# Nanobody variants against a cyclophilin TM1367-like protein

The target is a cyclophilin TM1367-like domain-containing protein from Candidatus Verstraetearchaeota.

Target sequence: MPSSKESEIPILIEFESAKAEGVLSRILSPRTVESIVGALPFTSRTFLWKEEIYFETPVSAGPEKPRSTVTPGTLAYWPPSRAFCVFFGDSQPYSPVNVVGKLVSPLEAVRRVKRGEWVTVRMKC

Starting nanobody, numbered sequentially along the chain: QLQLVESGGGLVQAGGSMRLSCAASRNIGNYIVGWHRQAPGKQRELVAKIGGGFIIYADSVKGRFTISRDNTKNTVYLQMNSLKVEDTAVYYCAALSIFLREEYWGQGTQVTVSS

Here is the predicted structure of the unmutated complex.
């Protein structure tokens, strides 16, 4: 398959109760996204905090273009706990995050996700 | 369980300064710790927080208030300068554990700014 532009990387986020598609964007947080892509695939356990699904990653990254405000569907990395974050409502991060991408799937696809599910993030090939 | 104890509140004239202390019962390196305030009849609002590599201030206090942390004393400070009557509130110390996102609150200390 020809790669026309590697700034956007399609991913699958596969929970026990749901499957969602997203896109990582190197333009948003290039170093953080590169580290995440280099760690794909990875498996973790979900937590919920307000309208945010989060789970630990094997990635260690510091703040990069940190944002205190996000929109529904934002994918982000939270440095304090090395977490991959999926925002699916109006909730805001507790402290600034590195924005890494967005959900492509409708938000409804992830609203059924529960705390303690296994989740796998992988590149969409 | 983390316990938080505020001190340093009281009465101060407008234009004056005051320093609040929040003493934690254990090491705060894995916490984001901060100050919130609630004036009579108002909703509680963030003032400042520190930890996880960040310091954040509410717009209403930028340039006047400084948050700092002394990890050897497990204490977070709020230095309040150029105080205004509208800064009158109960000030609460709050902390969030970084990994489990468990929230802890102190009982509050009254700050009263008189004209």
């Amino acid at each position: 398959m020809p790669s026309s532009k590697e700034s956007e990387i399609p991913i699958l986020i596969e929970f026990e109760s749901a499957k969602a598609e997203g896109v990582l964007s190197r333009i948003l947080s290039p170093r953080t996204v590169e580290s995440i892509v280099g760690a794909l695939p990875f498996t973790s356990r979900t937590f919920l905090w307000k309208e945010e699904i989060y789970f630990e990653t094997p990635v260690s990254a510091g703040p990069e273009k940190p944002r205190s405000t996000v929109t529904p569907g934002t994918l982000a990395y939270w440095p304090p706990s090395r977490a991959f974050c999926v925002f699916f409502g109006d909730s805001q991060p507790y402290s600034p995050v590195n924005v890494v991408g967005k959900l492509v799937s409708p938000l409804e696809a992830v609203r059924r996700v529960k705390r303690g599910e296994w989740v796998t993030v992988r590149m969409k090939c | 369980q983390l316990q938080l104890v505020e001190s340093g509140g009281g009465l101060v004239q407008a234009g004056g300064s005051m320093r609040l202390s929040c003493a934690a019962s254990r090491n705060i390196g894995n916490y984001i710790v901060g100050w919130h305030r609630q004036a009579p009849g108002k909703q509680r609002e963030l003032v400042a927080k520190i930890g996880g590599g960040f310091i954040i201030y509410a717009d209403s206090v930028k340039g006047r208030f400084t948050i700092s942390r002394d990890n050897t004393k497990n204490t977070v400070y709020l230095q309040m300068n150029s105080l205004k009557v509208e800064d009158t509130a109960v000030y609460y110390c709050a902390a969030l554990s970084i990994f489990l996102r468990e929230e802890y609150w102190g009982q509050g200390t009254q700050v009263t700014v008189s004209s």

All structures and effects on binding are a prediction model's presumably reasonable guesses, not measurements.

## The binder loops around the target's Trp78, Ser81 and Tyr94

The first variant swaps the binder's Phe99 to Trp in CDR3, where the phenyl ring rests on the target's Ser81. Predicted binding is weaker, and the start remains the best design so far. The variant has no reliable placement, so it is only a guess that the larger indole fits poorly here.

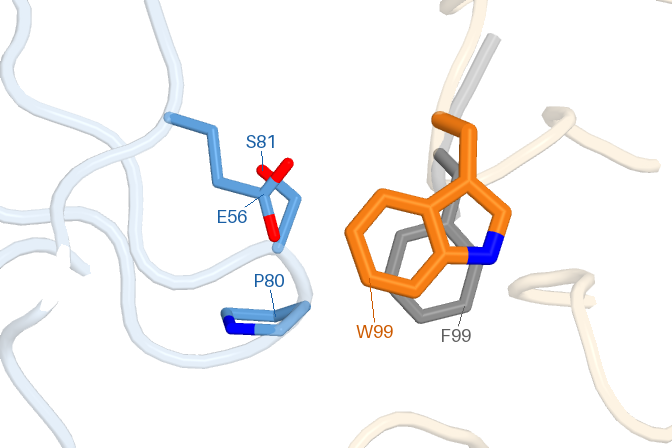
Phe99 to Trp, with the old side chain in gray, the new one in orange, and the target's Glu56, Pro80 and Ser81 in blue. Each close-up shows one of several predicted models, with close polar atoms joined by dashes; the text counts only contacts that most of the models share.

In CDR1, Ile32 to Leu alters a side chain that lies against the target's Trp78 and Tyr94. This variant underperforms in silico, and its contacts are uncertain. Since the two residues are equal in size and similarly hydrophobic, the position of the branch may matter against these rings.

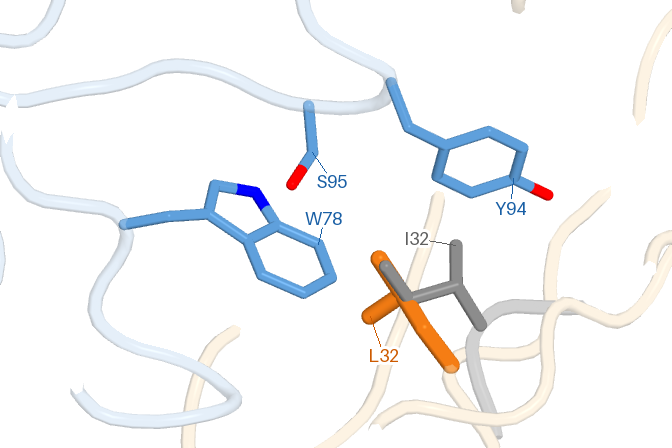
Ile32 to Leu beside the target's Trp78, Tyr94 and Ser95.

Two CDR2 swaps come together, Gly52 to Tyr and Phe54 to Asp. The glycine grazes the target's Pro80, while the phenylalanine covers its Pro63 and Pro96. The pair comes out behind in the prediction, without a dependable pose. Tyrosine could crowd a tight spot, or aspartate could bring a charge too near nonpolar prolines.

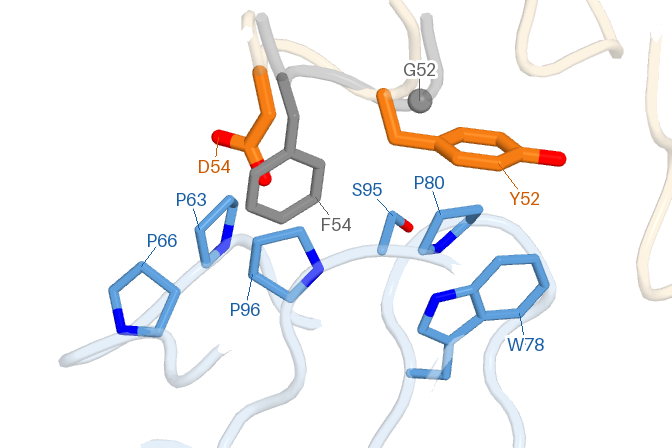
Gly52 to Tyr and Phe54 to Asp, laid onto the earlier pose near the target's Pro63, Pro80 and Pro96.

Leu96 to Gly removes a CDR3 side chain that leans on the target's Tyr94. The modelled interaction gets weaker. No clear arrangement emerges, but glycine both gives up hydrophobic surface and loosens the backbone, and either could be costly.

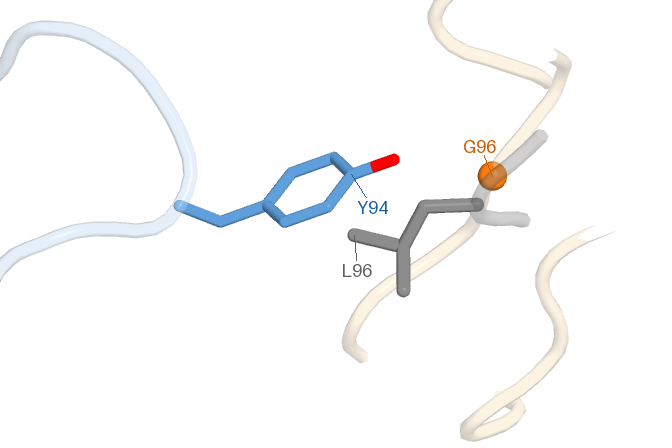
Leu96 to Gly next to the target's Tyr94.

The next variant combines Phe99 to Leu with Glu102 to Lys. The phenylalanine meets the target's Ser81, and the glutamate has no consistent partner on the target. Together the swaps are predicted to destabilize the complex. With the geometry unresolved, the loss of the ring cannot be separated from the charge reversal.

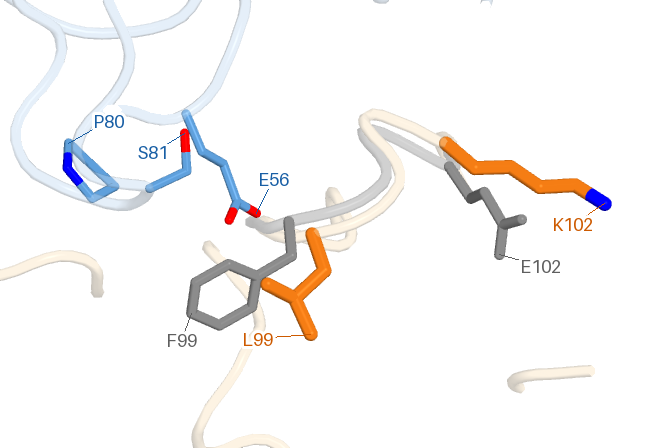
Phe99 to Leu and Glu102 to Lys, with the target's Glu56, Pro80 and Ser81.

Leu96 to Tyr is paired with Arg101 to Pro. The leucine touches the target's Tyr94, while the arginine lies against its Trp49, Tyr54 and Trp78 and forms a salt bridge with its Glu52. Predicted binding is weaker, and the model cannot place the variant firmly. Proline removes the charge and restricts the backbone, a plausible cause, though the tyrosine may contribute.

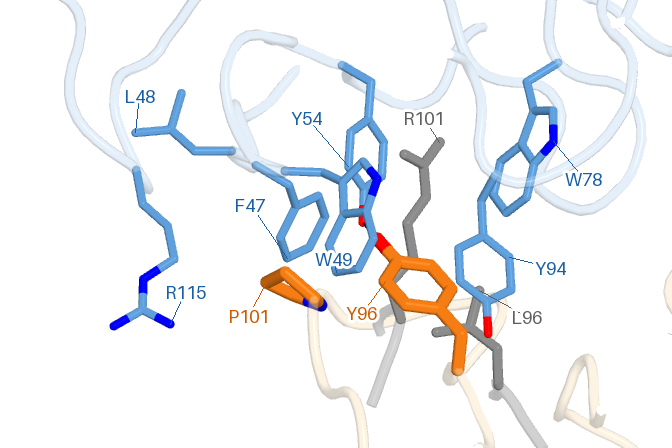
Leu96 to Tyr and Arg101 to Pro among the target's Trp49, Tyr54, Trp78 and Tyr94.

Ile98 to Leu reshapes a CDR3 side chain nestled against the target's Trp78, Pro80 and Ser81. In the prediction it comes out behind the start, which is still the best design so far. Its contacts cannot be read reliably, but this spot may prefer a branch close to the backbone.

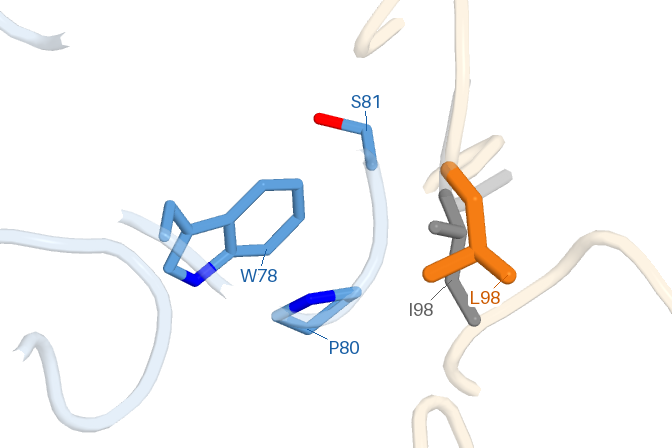
Ile98 to Leu against the target's Trp78, Pro80 and Ser81.

Phe54 to Val and Ile98 to Val shrink two binder side chains, the first on the target's Pro63 and Pro96, the second on its Trp78, Pro80 and Ser81. The variant outperforms the start in silico, and both swaps are carried forward. Val54 makes no lasting contact here. Val98 stays against Trp78 and Pro80 while its backbone hydrogen bonds to Ser81, and the backbone of the binder's Phe99 gains a hydrogen bond to the target's Tyr54. A smaller residue that keeps the beta branch may let CDR3 settle closer, although neither swap is tested alone.

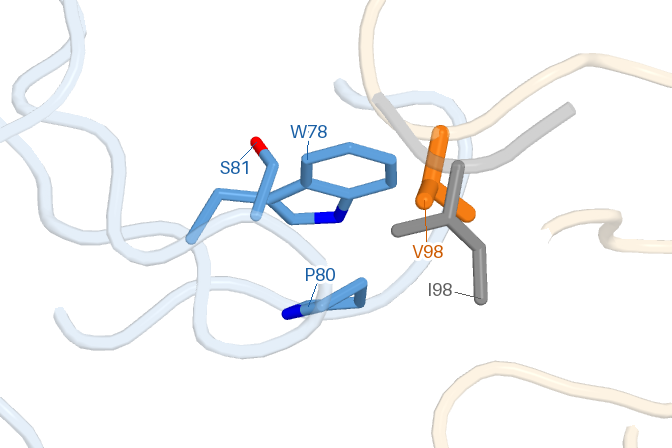
Ile98 to Val against the target's Trp78, Pro80 and Ser81.

## The target's strands around Glu52 and its loop at Pro96

Arg101 to Ala cuts back the binder side chain that pairs with the target's Glu52 and lies against its Trp49, Tyr54 and Trp78. In the best design so far, the arginine's backbone also hydrogen bonds to that Trp49. Predicted binding is far weaker, with no trustworthy pose. A methyl group can supply neither the salt bridge nor the broad contact with the rings, which probably explains the loss.

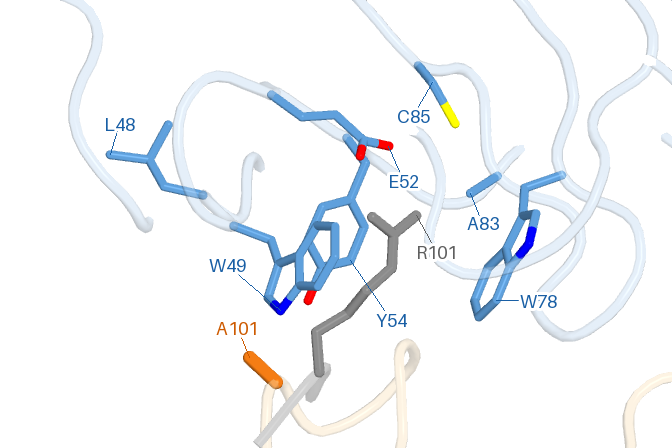
Arg101 to Ala, laid onto the earlier pose by the target's Trp49, Glu52, Tyr54 and Trp78.

Another variant joins Ile56 to Leu, at a CDR2 contact with the target's Pro96, with Arg101 to Tyr, at the contact with its Glu52 and neighboring rings. It falls far behind in the prediction and has no settled binding mode. Tyrosine offers a flat surface but no positive charge, a likely problem, while the leucine's share is unknown.

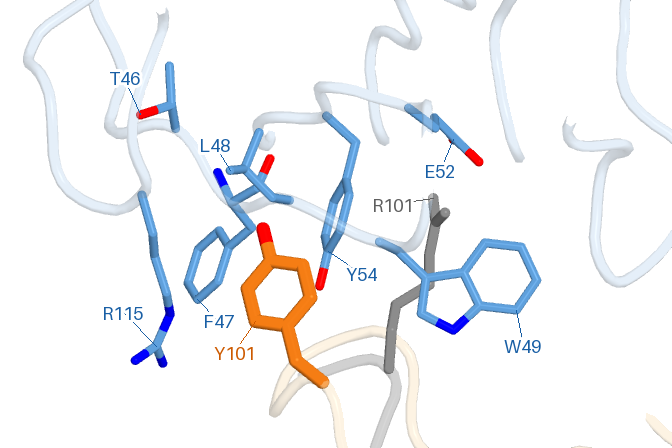
Arg101 to Tyr, laid onto the earlier pose near the target's Phe47, Trp49, Glu52 and Tyr54.

Phe99 to Ile comes with Arg101 to Trp. The phenylalanine touches the target's Ser81 and hydrogen bonds through its backbone to the target's Tyr54, and the arginine holds the same salt bridge and aromatic contacts. The modelled interaction gets much weaker. The new contacts are uncertain, but the missing charge is again a suspect, perhaps compounded by losing the ring at position 99.

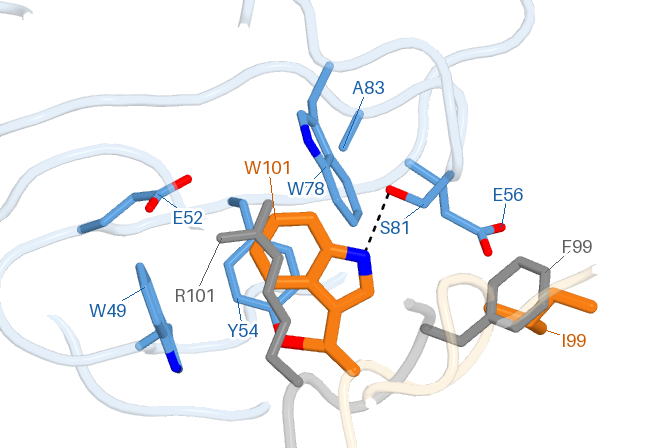
Phe99 to Ile and Arg101 to Trp, with the target's Trp49, Glu52, Tyr54, Trp78 and Ser81.

Ile56 to Val trims one carbon from the binder side chain resting on the target's Pro96. Predicted binding is far stronger, and this becomes the best design so far. Valine still rests on Pro96, while elsewhere the binder's Leu96 loses a contact with the target's Trp49. These contacts do not explain so large a gain, though a shorter side chain might let the nanobody seat more comfortably.

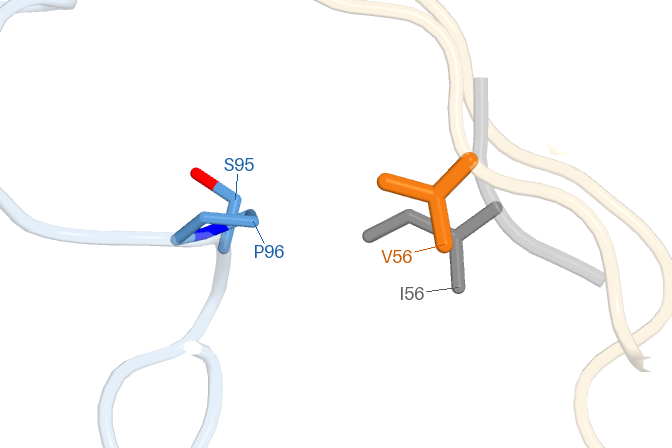
Ile56 to Val beside the target's Ser95 and Pro96.

## The target's aromatic surface from Tyr94 to Phe47

Val56 to Ile restores the longer residue at the target's Pro96, while Leu96 to Phe enlarges the one on its Tyr94. Predicted binding is about the same, and neither swap is kept. Ile56 only brushes the target's Ser95 and Pro96, whereas the binder's Phe96 reaches the target's Trp49, Trp78 and Tyr94. The binder's Leu100 also loses contact with the target's Phe47. The wider aromatic packing may offset the cost of isoleucine, but Phe96 is not tested alone.

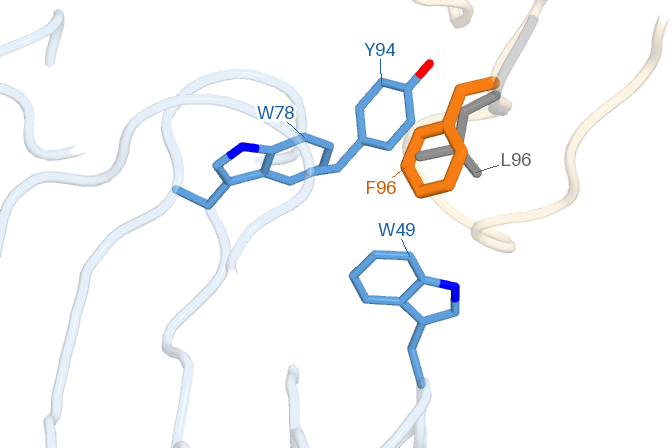
Leu96 to Phe among the target's Trp49, Trp78 and Tyr94.

Gly29 to Asn in CDR1 accompanies Leu100 to Glu in CDR3. The glycine has no regular target contact, while the leucine lies on the target's Phe47 and makes a backbone hydrogen bond to its Tyr54. The pair comes out ahead in the prediction, and both swaps join the best design so far. Asn29 finds no steady partner either, and Glu100 only skims Phe47 and Tyr54. The contacts leave the gain unexplained, and neither swap can take the credit alone.

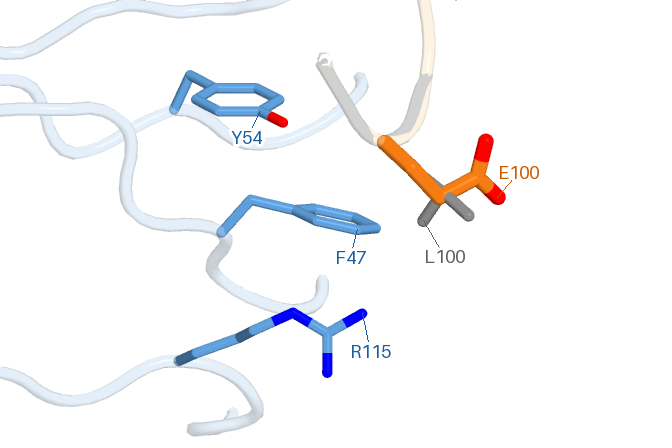
Leu100 to Glu near the target's Phe47, Tyr54 and Arg115.

## The target's Pro80 loop and adjoining strands

Val98 to Ser is combined with Arg101 to Phe. The valine sits against the target's Trp78, Pro80 and Ser81, and the arginine against its Trp49, Glu52, Tyr54 and Trp78. This variant is predicted to destabilize the complex greatly, and its position on the target is unclear. It gives up a hydrophobic side chain and a salt bridge at once, and both losses may count.

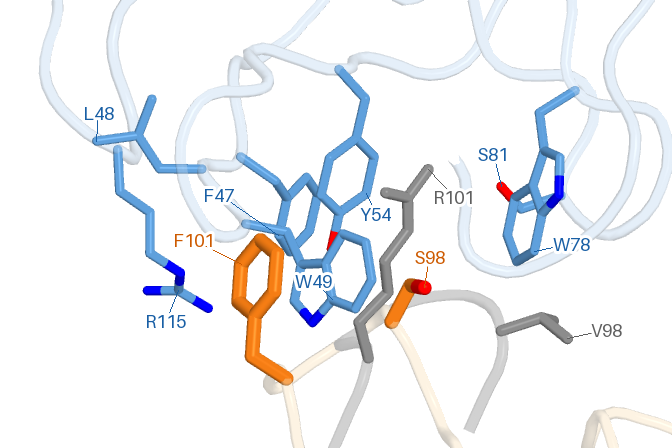
Val98 to Ser and Arg101 to Phe, laid onto the earlier pose by the target's Trp49, Tyr54, Trp78 and Ser81.

Phe99 to Thr replaces a binder ring that now touches the target's Glu56 and Ser81, at a position whose backbone bonds to the target's Tyr54. The swap underperforms in silico. Threonine preserves the hydrogen bond, but its side chain meets the target's Phe47 instead. Since tryptophan also fares worse, phenylalanine may offer the size and shape that suit this surface.

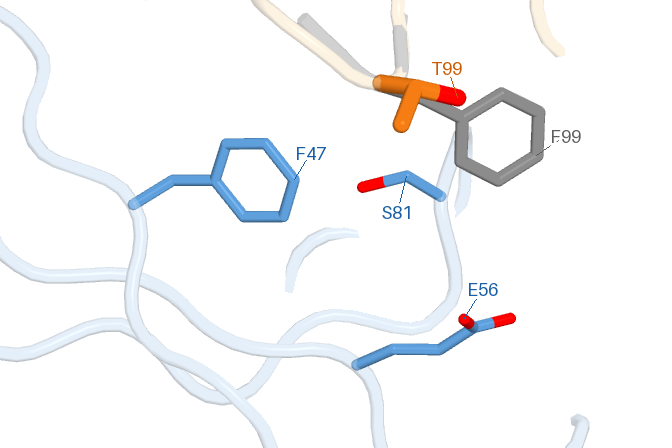
Phe99 to Thr, with the target's Phe47, Glu56 and Ser81.

Arg101 to Trp, this time alone, replaces the binder's contact with the target's Glu52, Trp49, Tyr54 and Trp78. The modelled interaction gets far weaker, and no convincing pose is found. Even a large ring seems unable to stand in for arginine, whose flexible chain and positive tip can engage a carboxylate and aromatic faces together.

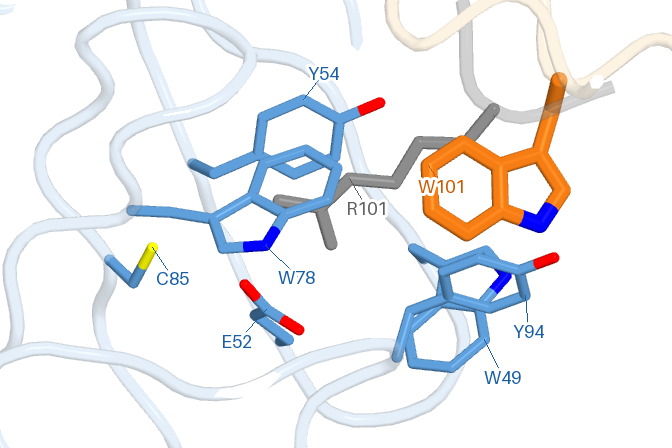
Arg101 to Trp among the target's Trp49, Glu52, Tyr54 and Trp78.

Gly52 to Ser adds a small side chain where CDR2 lightly touches the target's Pro79 and Pro80. The prediction is essentially unchanged, so glycine stays. Serine rests on Pro80, and the binder's Val54 picks up a contact with the target's Ser95. There appears to be room for a small residue, but little reward for filling it.

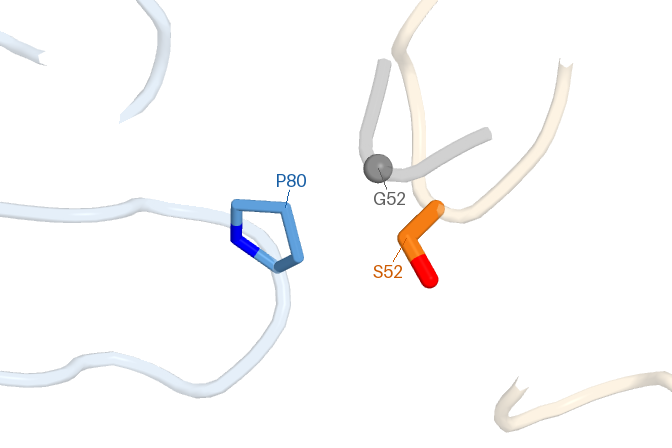
Gly52 to Ser next to the target's Pro80.

## The whole interface

The best design overall carries Gly29 to Asn, Phe54 to Val, Ile56 to Val, Ile98 to Val and Leu100 to Glu. Its predicted binding is far stronger than the start's, and its interface is modelled with confidence.

Final sequence: QLQLVESGGGLVQAGGSMRLSCAASRNINNYIVGWHRQAPGKQRELVAKIGGGVIVYADSVKGRFTISRDNTKNTVYLQMNSLKVEDTAVYYCAALSVFEREEYWGQGTQVTVSS

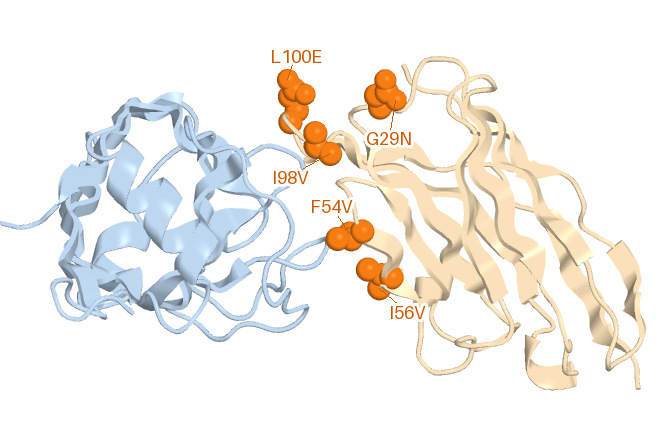
The final complex, with the target in pale blue, the binder in pale orange, and side chains that differ from the start as orange spheres.

The predictions most clearly favor arginine at binder position 101, paired with the target's Glu52 and lying against its Trp49, Tyr54 and Trp78. Every variant that replaces it falls behind, including those with aromatic substitutes. Nearby, they favor phenylalanine at binder position 99, with its ring on the target's Glu56 and Ser81 and its backbone bonded to the target's Tyr54.

Against the target's prolines, the predictions favor compact, beta-branched hydrophobic residues: the binder's Val56 on Pro96, Val98 on Pro80 and, in the final model, Val54 on Pro63. The evidence is firmest for Val56, since the other two arrive together. The binder's Asn29 and Glu100 are likewise supported only as a pair.

Around the target's Tyr94, they favor isoleucine at binder position 32 and a substantial hydrophobic residue at 96, either leucine or possibly phenylalanine. The binder's Lys49 also lies against that tyrosine and hydrogen bonds to its backbone, but is never varied.

The binder changes to avoid, by these predictions, are any replacement of Arg101, glycine at 96, tryptophan or threonine at 99, and leucine at 32 or 98, where the shape of a side chain appears to matter even when its size stays the same.